A tyrosine set among the strands of one protein face marks the site of interest on Cas2, a bacterial CRISPR-associated endoribonuclease. The binder is a 93-residue miniprotein that meets this face with its first two helices. All structures and effects described here come from computation, not from experiment.

Target sequence: MFVVISYDITDNKRRTKIHNILKSYGQWVQYSIFECDLTNTQYAKLRHRLSKLIKEDSDSIRFYFLGQCCQGKIERIGGEQPSDDTIFFA

Starting binder: GISVREAARRMDRKMTERIQRAGDRAGDDPEARRKYTQAIYARERIRRAVREEIRRNPDRTVRELAERLRRRFRGQKGVSAEMVEAALEALLQ

That tyrosine is Tyr64 of Cas2. Every mutation is in the binder, and each mutant is built from and compared with the reference, the best design so far.

What do glutamate in place of Arg9 and glutamine in place of Thr37 do?

Result: The pair is computed to be highly unfavorable, and no reliable binding mode emerges. Thr37, on helix 2, normally rests against the target's Val29 and hydrogen-bonds to its Glu35, while Arg9, on helix 1, only grazes Cas2. A longer side chain at 37 may not fit, but the charge reversal at 9 could also be responsible.

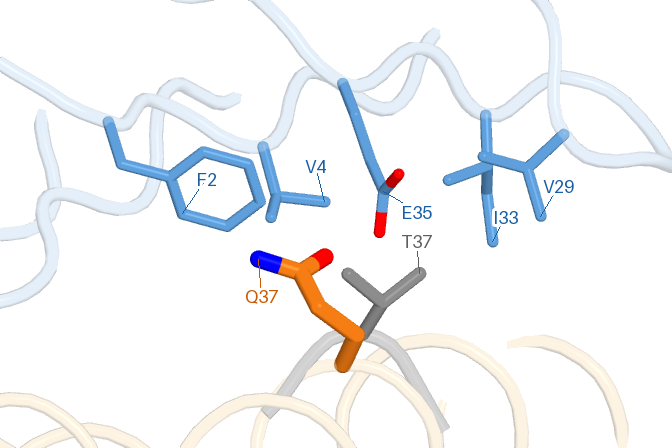
Glutamine in place of Thr37, overlaid on the reference pose near Cas2 Val29 and Glu35, with the old side chain gray, the new one orange and target residues blue. In every panel, a dashed line is a polar contact in that particular model; the text follows the consensus of the predictions, so the two can differ.

How does asparagine in place of Arg33 fare?

Result: It is predicted to weaken binding greatly. From helix 2, Arg33 lies against the target's Phe2 and forms a salt bridge with its Asp37. The short, neutral asparagine makes no lasting contact, and the binder moves, losing its backbone hydrogen bond to Cas2 Gly67. Reach probably matters here.

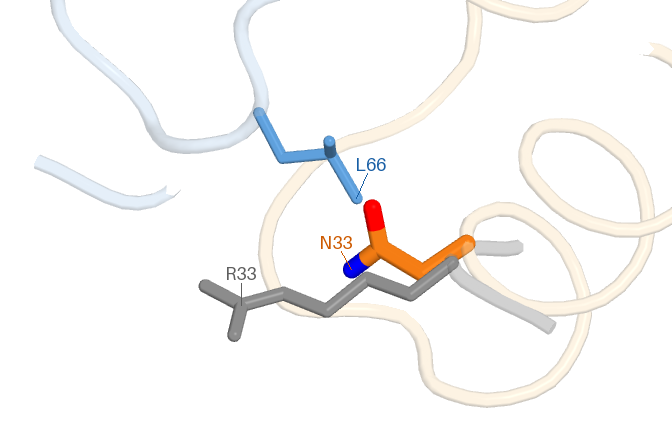
Asparagine in place of Arg33 near Cas2 Leu66, with the old binder overlaid on the new pose.

What about lysine in place of Arg9?

Result: This mutation is predicted to be neutral. Arginine skims the target's Asp85 and Phe89, and lysine skims its Phe88, so one loosely engaged positive side chain replaces another. The reference is unchanged.

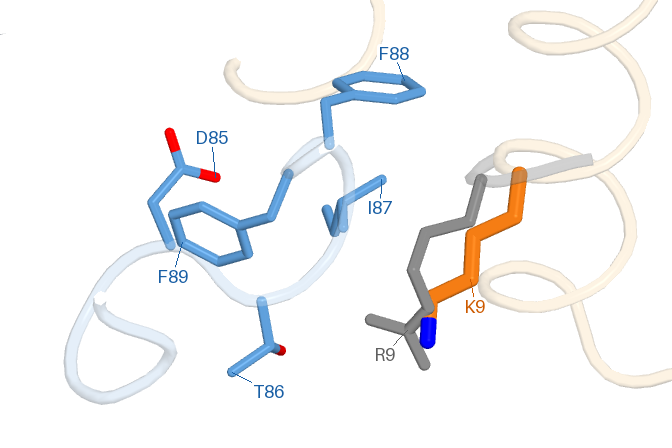
Lysine in place of Arg9, with Cas2 Asp85, Phe88 and Phe89.

What happens with alanine in place of Gly23?

Result: Alanine is computed to be favorable, and this mutant becomes the reference. The backbone hydrogen bond from this helix 1 position switches from the target's Gly67 to its Gln71. The binder's Tyr41 gains a hydrogen bond to Cas2 Glu35, although Arg33 gives up its salt bridge. Alanine suits a helix better than glycine does and may steady this stretch while adding little bulk.

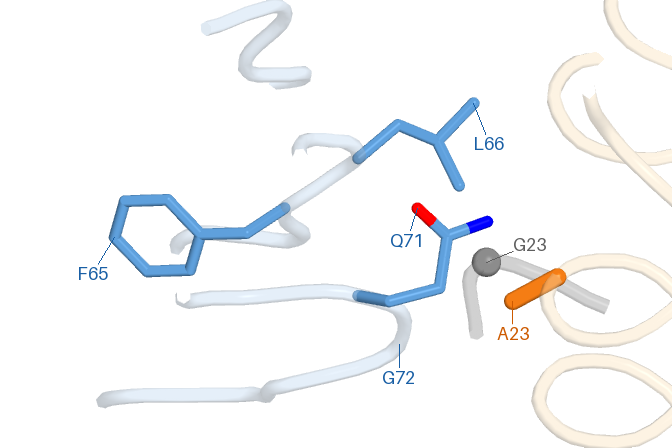
Alanine in place of Gly23, with Cas2 Leu66, Gln71 and Gly72.

What is the effect of phenylalanine in place of Tyr41 with glutamate in place of Gln76?

Result: Together they are predicted to be deleterious. Tyr41, on helix 2, lies over the target's Val29, Gln30 and Ile33 and hydrogen-bonds to its Glu35. Phenylalanine lacks the hydroxyl for that bond and sits against Cas2 Gln30 and Tyr31. Binder loop position 76 only brushes that tyrosine either way, so the change at 41 is the likelier cause.

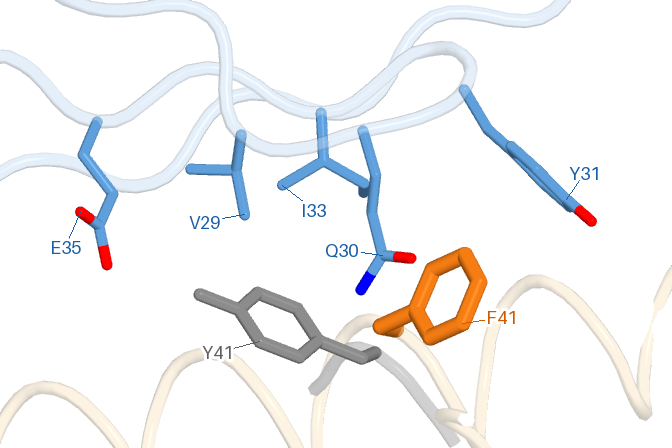
Phenylalanine in place of Tyr41, with Cas2 Gln30, Tyr31 and Glu35.

How does the interface respond to aspartate in place of Thr16?

Result: Binding is predicted to weaken sharply. Both side chains make only glancing contact with the target's Ile74, but elsewhere on helix 1, Asp12 leaves Cas2 Phe88 and Ile19 leaves Cas2 Tyr64. A charge beside a hydrophobic residue may be costly, and aspartate is also a poor helix former.

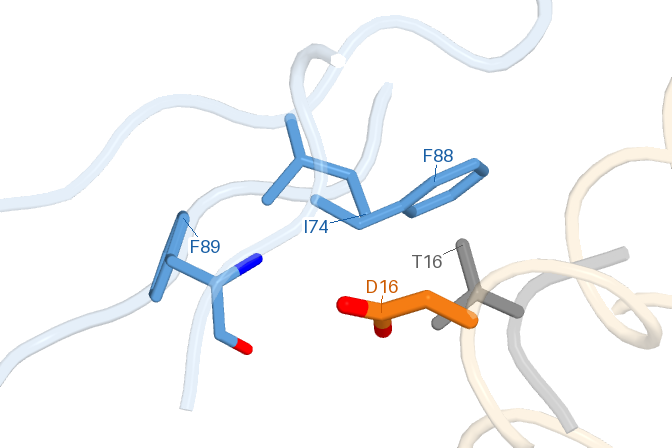
Aspartate in place of Thr16, with Cas2 Ile74, Phe88 and Phe89.

What follows from phenylalanine in place of Arg43 and glutamine in place of Arg45?

Result: The combination is computed to be unfavorable. These helix 2 arginines each lie against and hydrogen-bond to a target tyrosine, Arg43 with Tyr64 and Arg45 with Tyr31. Their replacements make only slight contact, and the binder repositions. Removing the positive charge near Cas2 Arg62 apparently does not make up for the losses.

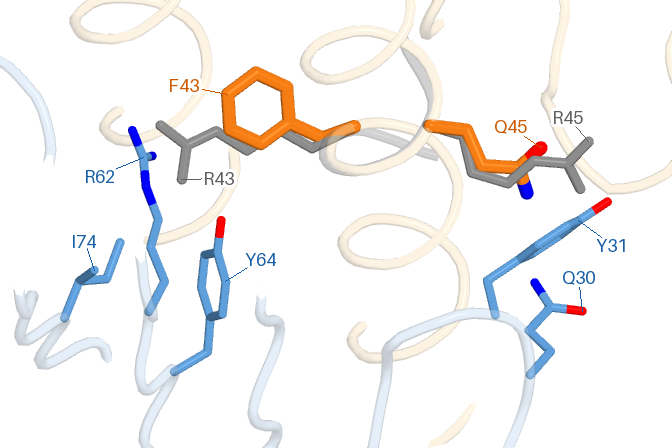
Phenylalanine in place of Arg43 and glutamine in place of Arg45, with Cas2 Tyr31, Arg62 and Tyr64.

What if tryptophan stands in place of both Arg33 and Arg51?

Result: This mutant is predicted to be severely deleterious, with no dependable placement on Cas2. In the reference, Arg33 lies against the target's Phe2, while Arg51, far along helix 2, forms a salt bridge with its Asp8 and touches its Ile87. Tryptophan cannot pair with an acid and may be too bulky at either spot, but the two effects cannot be separated.

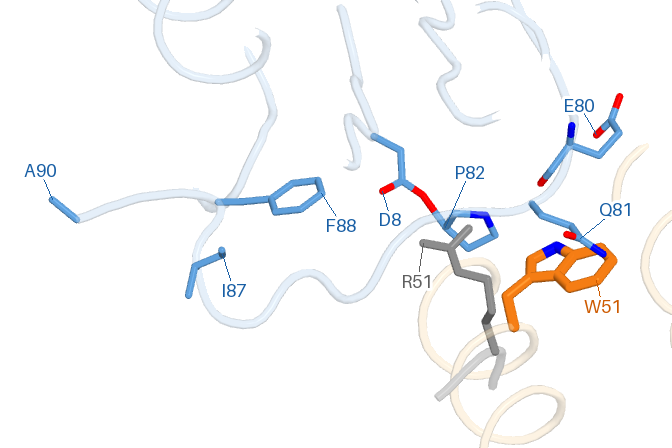
Tryptophan in place of Arg51, with Cas2 Asp8, Ile87 and Phe88.

What does valine in place of Arg48 do?

Result: It is computed to be strongly unfavorable. Arg48, on helix 2, only grazes the target's Tyr7, Asp8 and Ser32. Valine presses on that aspartate, the binder shifts, and its Asp12 and Arg47 lose Cas2 Phe88. A positive charge probably suits this acidic neighbor better than a hydrophobic group does, even without a salt bridge.

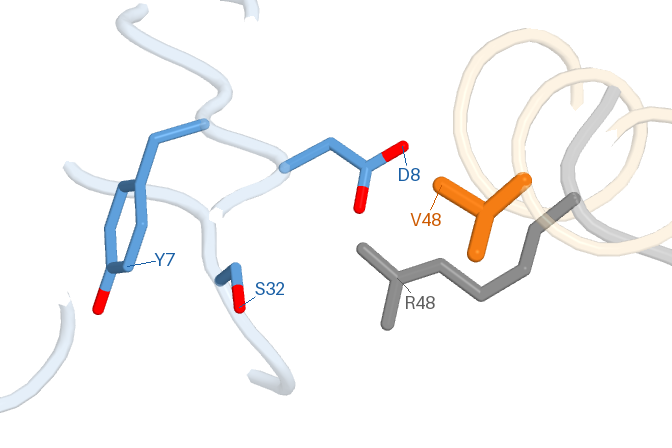
Valine in place of Arg48, with Cas2 Tyr7, Asp8 and Ser32.

How do valine in place of Asp12 and methionine in place of Arg47 compare with the reference?

Result: They are predicted to be neutral, and neither is kept. Both positions touch the target's Phe88 before and after. Methionine removes a positive charge near Cas2 Arg62 and Arg76, but it also loses contact with Arg62, and the binder's Arg45 drops its hydrogen bond to Cas2 Tyr31. Gains and losses may cancel.

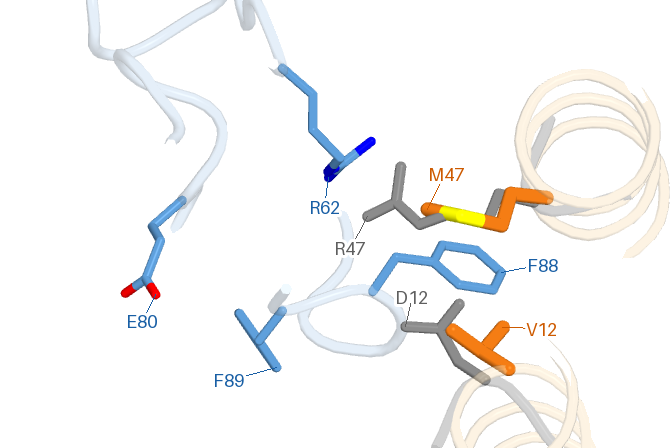
Valine in place of Asp12 and methionine in place of Arg47, with Cas2 Arg62 and Phe88.

What comes of arginine in place of Gln20 with lysine in place of Arg51?

Result: The pair is predicted to strengthen binding, and both mutations enter the reference. Lys51 keeps the salt bridge to the target's Asp8 and trades its Ile87 for its Phe89. Position 20, on helix 1, stays in light contact near Cas2 Gly72. The binder's Arg43 gains a hydrogen bond to the backbone of Cas2 Ala90, and Arg47 moves onto Phe89. A better fit to the target's tail may explain the gain, though neither mutation is tested alone.

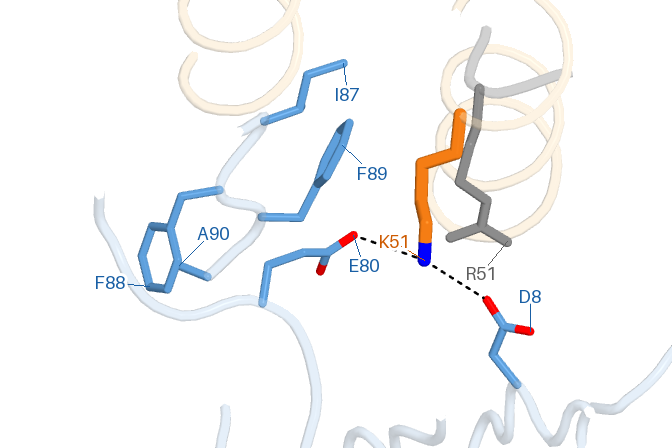
Lysine in place of Arg51, with Cas2 Asp8, Ile87 and Phe89.

What does phenylalanine in place of Tyr41 do by itself?

Result: It is computed to be unfavorable. The ring keeps the target's Gln30 but loses its Val29 and Ile33, along with the hydrogen bond to Glu35. In this reference, the hydroxyl appears to help seat the ring.

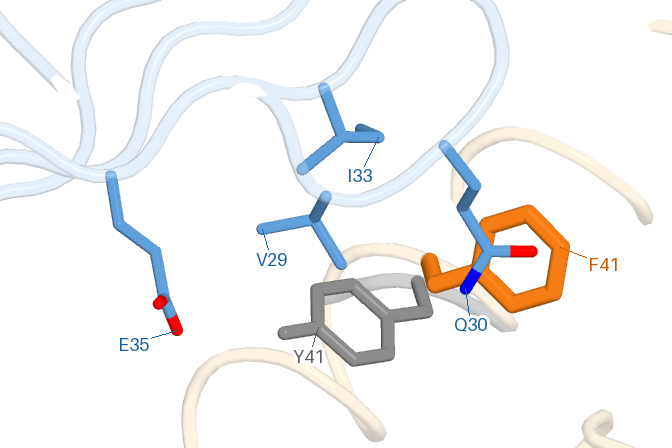
Phenylalanine in place of Tyr41, with Cas2 Val29, Gln30, Ile33 and Glu35.

What about glutamate in place of Asp12?

Result: This mutation is predicted to weaken binding. Aspartate rests on the target's Phe89, whereas the longer glutamate merely approaches its Arg62. The binder shifts, with Arg47 leaving Phe89 and Arg43 exchanging its bond to Cas2 Ala90 for a salt bridge to Cas2 Asp85. The added length seems to disturb the fit to the tail.

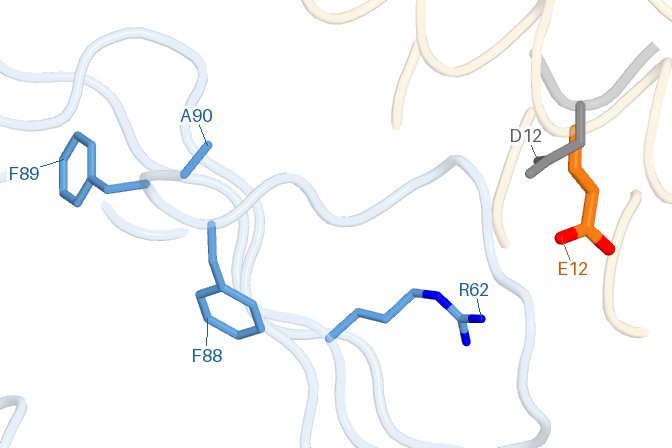
Glutamate in place of Asp12, with Cas2 Arg62 and Phe89.

How do isoleucine in place of Ala22 and glutamate in place of Asp24 fare?

Result: They are predicted to be deleterious. Neither helix 1 position has a persistent target contact in the reference, and afterward Glu24 only brushes Cas2 Gln71. Farther off, the binder's Arg45 and Gly78 lose hydrogen bonds to Cas2 Gln30. Contacts at the mutated positions do not explain the outcome.

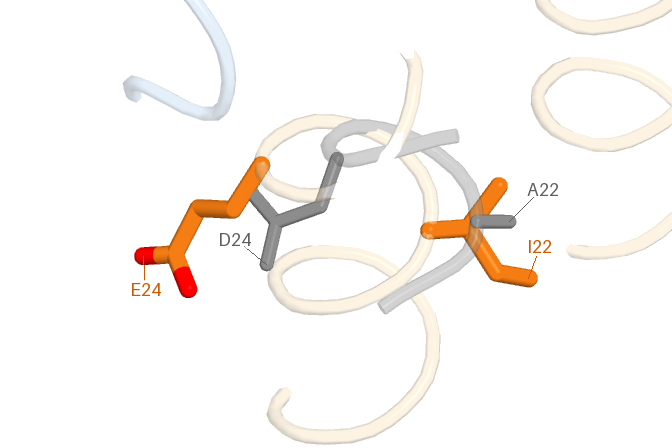
Isoleucine in place of Ala22 and glutamate in place of Asp24, with no target residue near enough to show.

What is the effect of phenylalanine in place of Tyr36 and leucine in place of Ile54?

Result: The mutant is computed to be highly unfavorable. Tyr36, on helix 2, lies against the target's Leu66 and hydrogen-bonds to the backbone of its Phe65. Phenylalanine touches Cas2 Phe2, Tyr64 and Leu66 but cannot make that bond. Later in the helix, Leu54 loosens the contact with Cas2 Ile87. The lost hydroxyl is a plausible cause, though leucine may contribute.

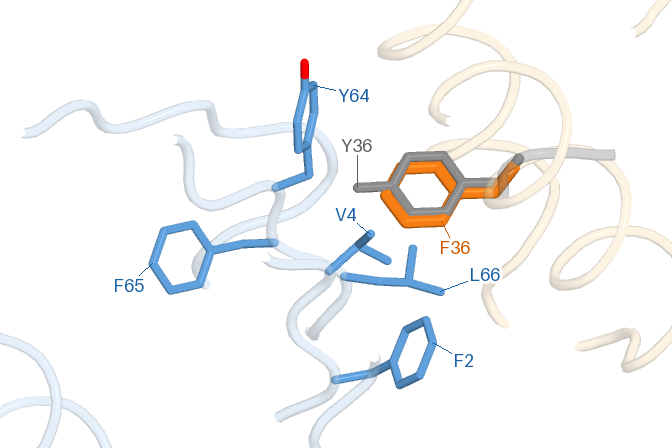
Phenylalanine in place of Tyr36, with Cas2 Phe2, Tyr64, Phe65 and Leu66.

What happens with lysine in place of Arg5 and leucine in place of Ala23?

Result: Binding is predicted to be much weaker. Arg5, early in helix 1, touches the target's Ile87, a contact that lysine does not hold. Leu23 meets Cas2 Leu66 and Gly72, but the backbone hydrogen bond to Gln71 disappears. The binder moves, and its Tyr36 loses the bond to Cas2 Phe65. Leucine may be too large here, although the effect of lysine is not isolated.

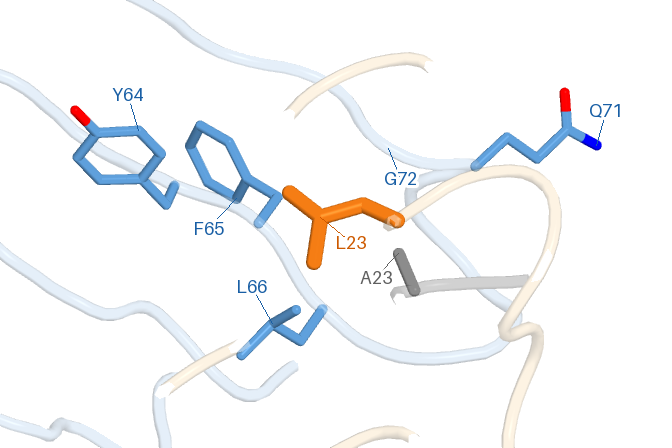
Leucine in place of Ala23, with Cas2 Leu66, Gln71 and Gly72.

What does glutamine in place of Glu6 change?

Result: It is predicted to be neutral, so the reference stands. Neither side chain at this helix 1 position keeps in contact with Cas2, which probably leaves the charge with little to act on.

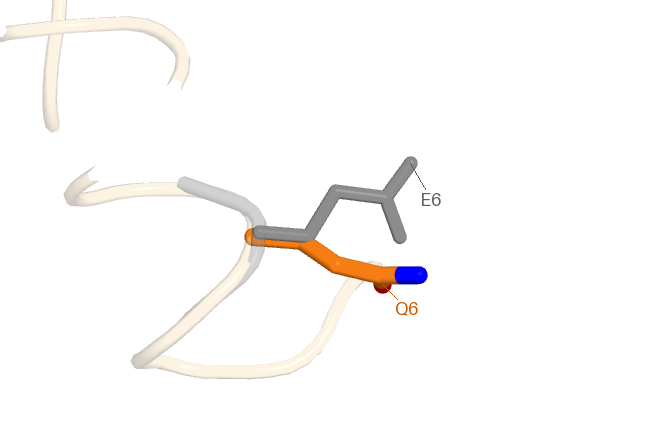
Glutamine in place of Glu6, with no target residue near enough to show.

How does aspartate in place of Thr16 behave in the present reference?

Result: It is again computed to be strongly unfavorable. Where threonine only grazes the target's Ile74, aspartate now lies against it and forms a salt bridge with Cas2 Arg76. However, the binder shifts, with Asp12 losing Cas2 Phe89 and Arg43 losing Cas2 Ala90. The new ion pair apparently cannot offset aspartate's poor fit in this helix and beside the isoleucine.

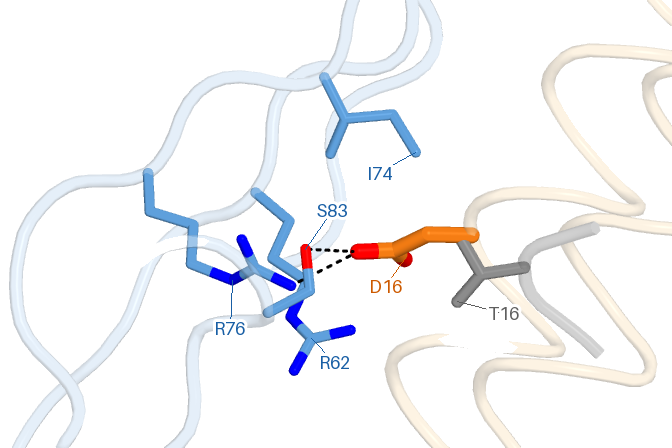
Aspartate in place of Thr16, with Cas2 Arg62, Ile74 and Arg76.

What results from phenylalanine in place of Tyr41 with tyrosine in place of Arg43?

Result: This pair is predicted to be beneficial and becomes the reference. Phe41 gives up the bond to the target's Glu35 and lies on its Gln30 and Tyr31. Tyr43 only skims Cas2 Arg62 and Tyr64, losing arginine's hydrogen bonds but also its repulsion with Arg62. The binder shifts: Asp12 pairs with Cas2 Arg62, Thr16 settles on Ile74, and Arg20 bonds to the backbone of Gln71. Since Phe41 alone is computed to be unfavorable, the gain probably depends on Tyr43, alone or in combination. Similar new contacts appear in the unfavorable mutant carrying Phe43 and Gln45, so they are not a full explanation.

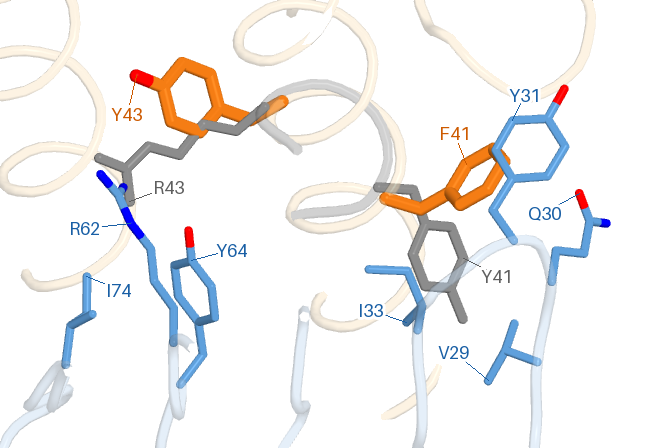
Phenylalanine in place of Tyr41 and tyrosine in place of Arg43, with Cas2 Gln30, Tyr31, Arg62 and Tyr64.

This mutant is the best design overall, with a confidently modelled interface and far more favorable predicted binding than the start. It carries forward Arg20, Ala23, Phe41, Tyr43 and Lys51.

Final binder: GISVREAARRMDRKMTERIRRAADRAGDDPEARRKYTQAIFAYERIRRAVKEEIRRNPDRTVRELAERLRRRFRGQKGVSAEMVEAALEALLQ

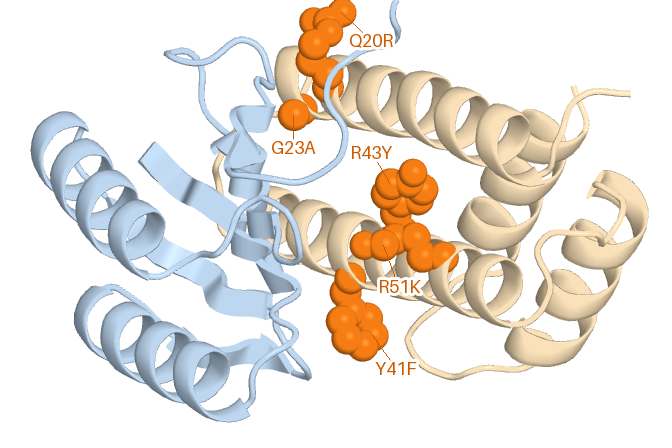
The final complex, with Cas2 pale blue, the binder pale orange and side chains that differ from the start as orange spheres.

What, then, does Cas2 want from a binder? The predictions favor a helix 2 that covers the hydrophobic patch around the target's Phe2, Val4, Tyr64 and Leu66. Binder Tyr36 supplies a ring and a hydroxyl for the backbone of Cas2 Phe65, Ile40 adds nonpolar contact, and a long Arg33 reaches Phe2. Polar binder residues complete the center: Thr37 bonds to Cas2 Glu35, Glu44 bonds to Ser6 and Tyr64, and Arg45 lies along Tyr31. Positive side chains at binder positions 48 and 51 suit the target's Asp8. Position 41 is best served by tyrosine beside Arg43, with phenylalanine favored only alongside Tyr43.

On helix 1, the predictions favor alanine at 23, threonine at 16 near the target's Ile74, and aspartate over glutamate at 12. They argue against aspartate at 16, asparagine at 33 and valine at 48. With less certainty, because these mutations are tested only in pairs, they also discourage leucine at 23, phenylalanine at 36, glutamine at 37 and tryptophan at 33 or 51.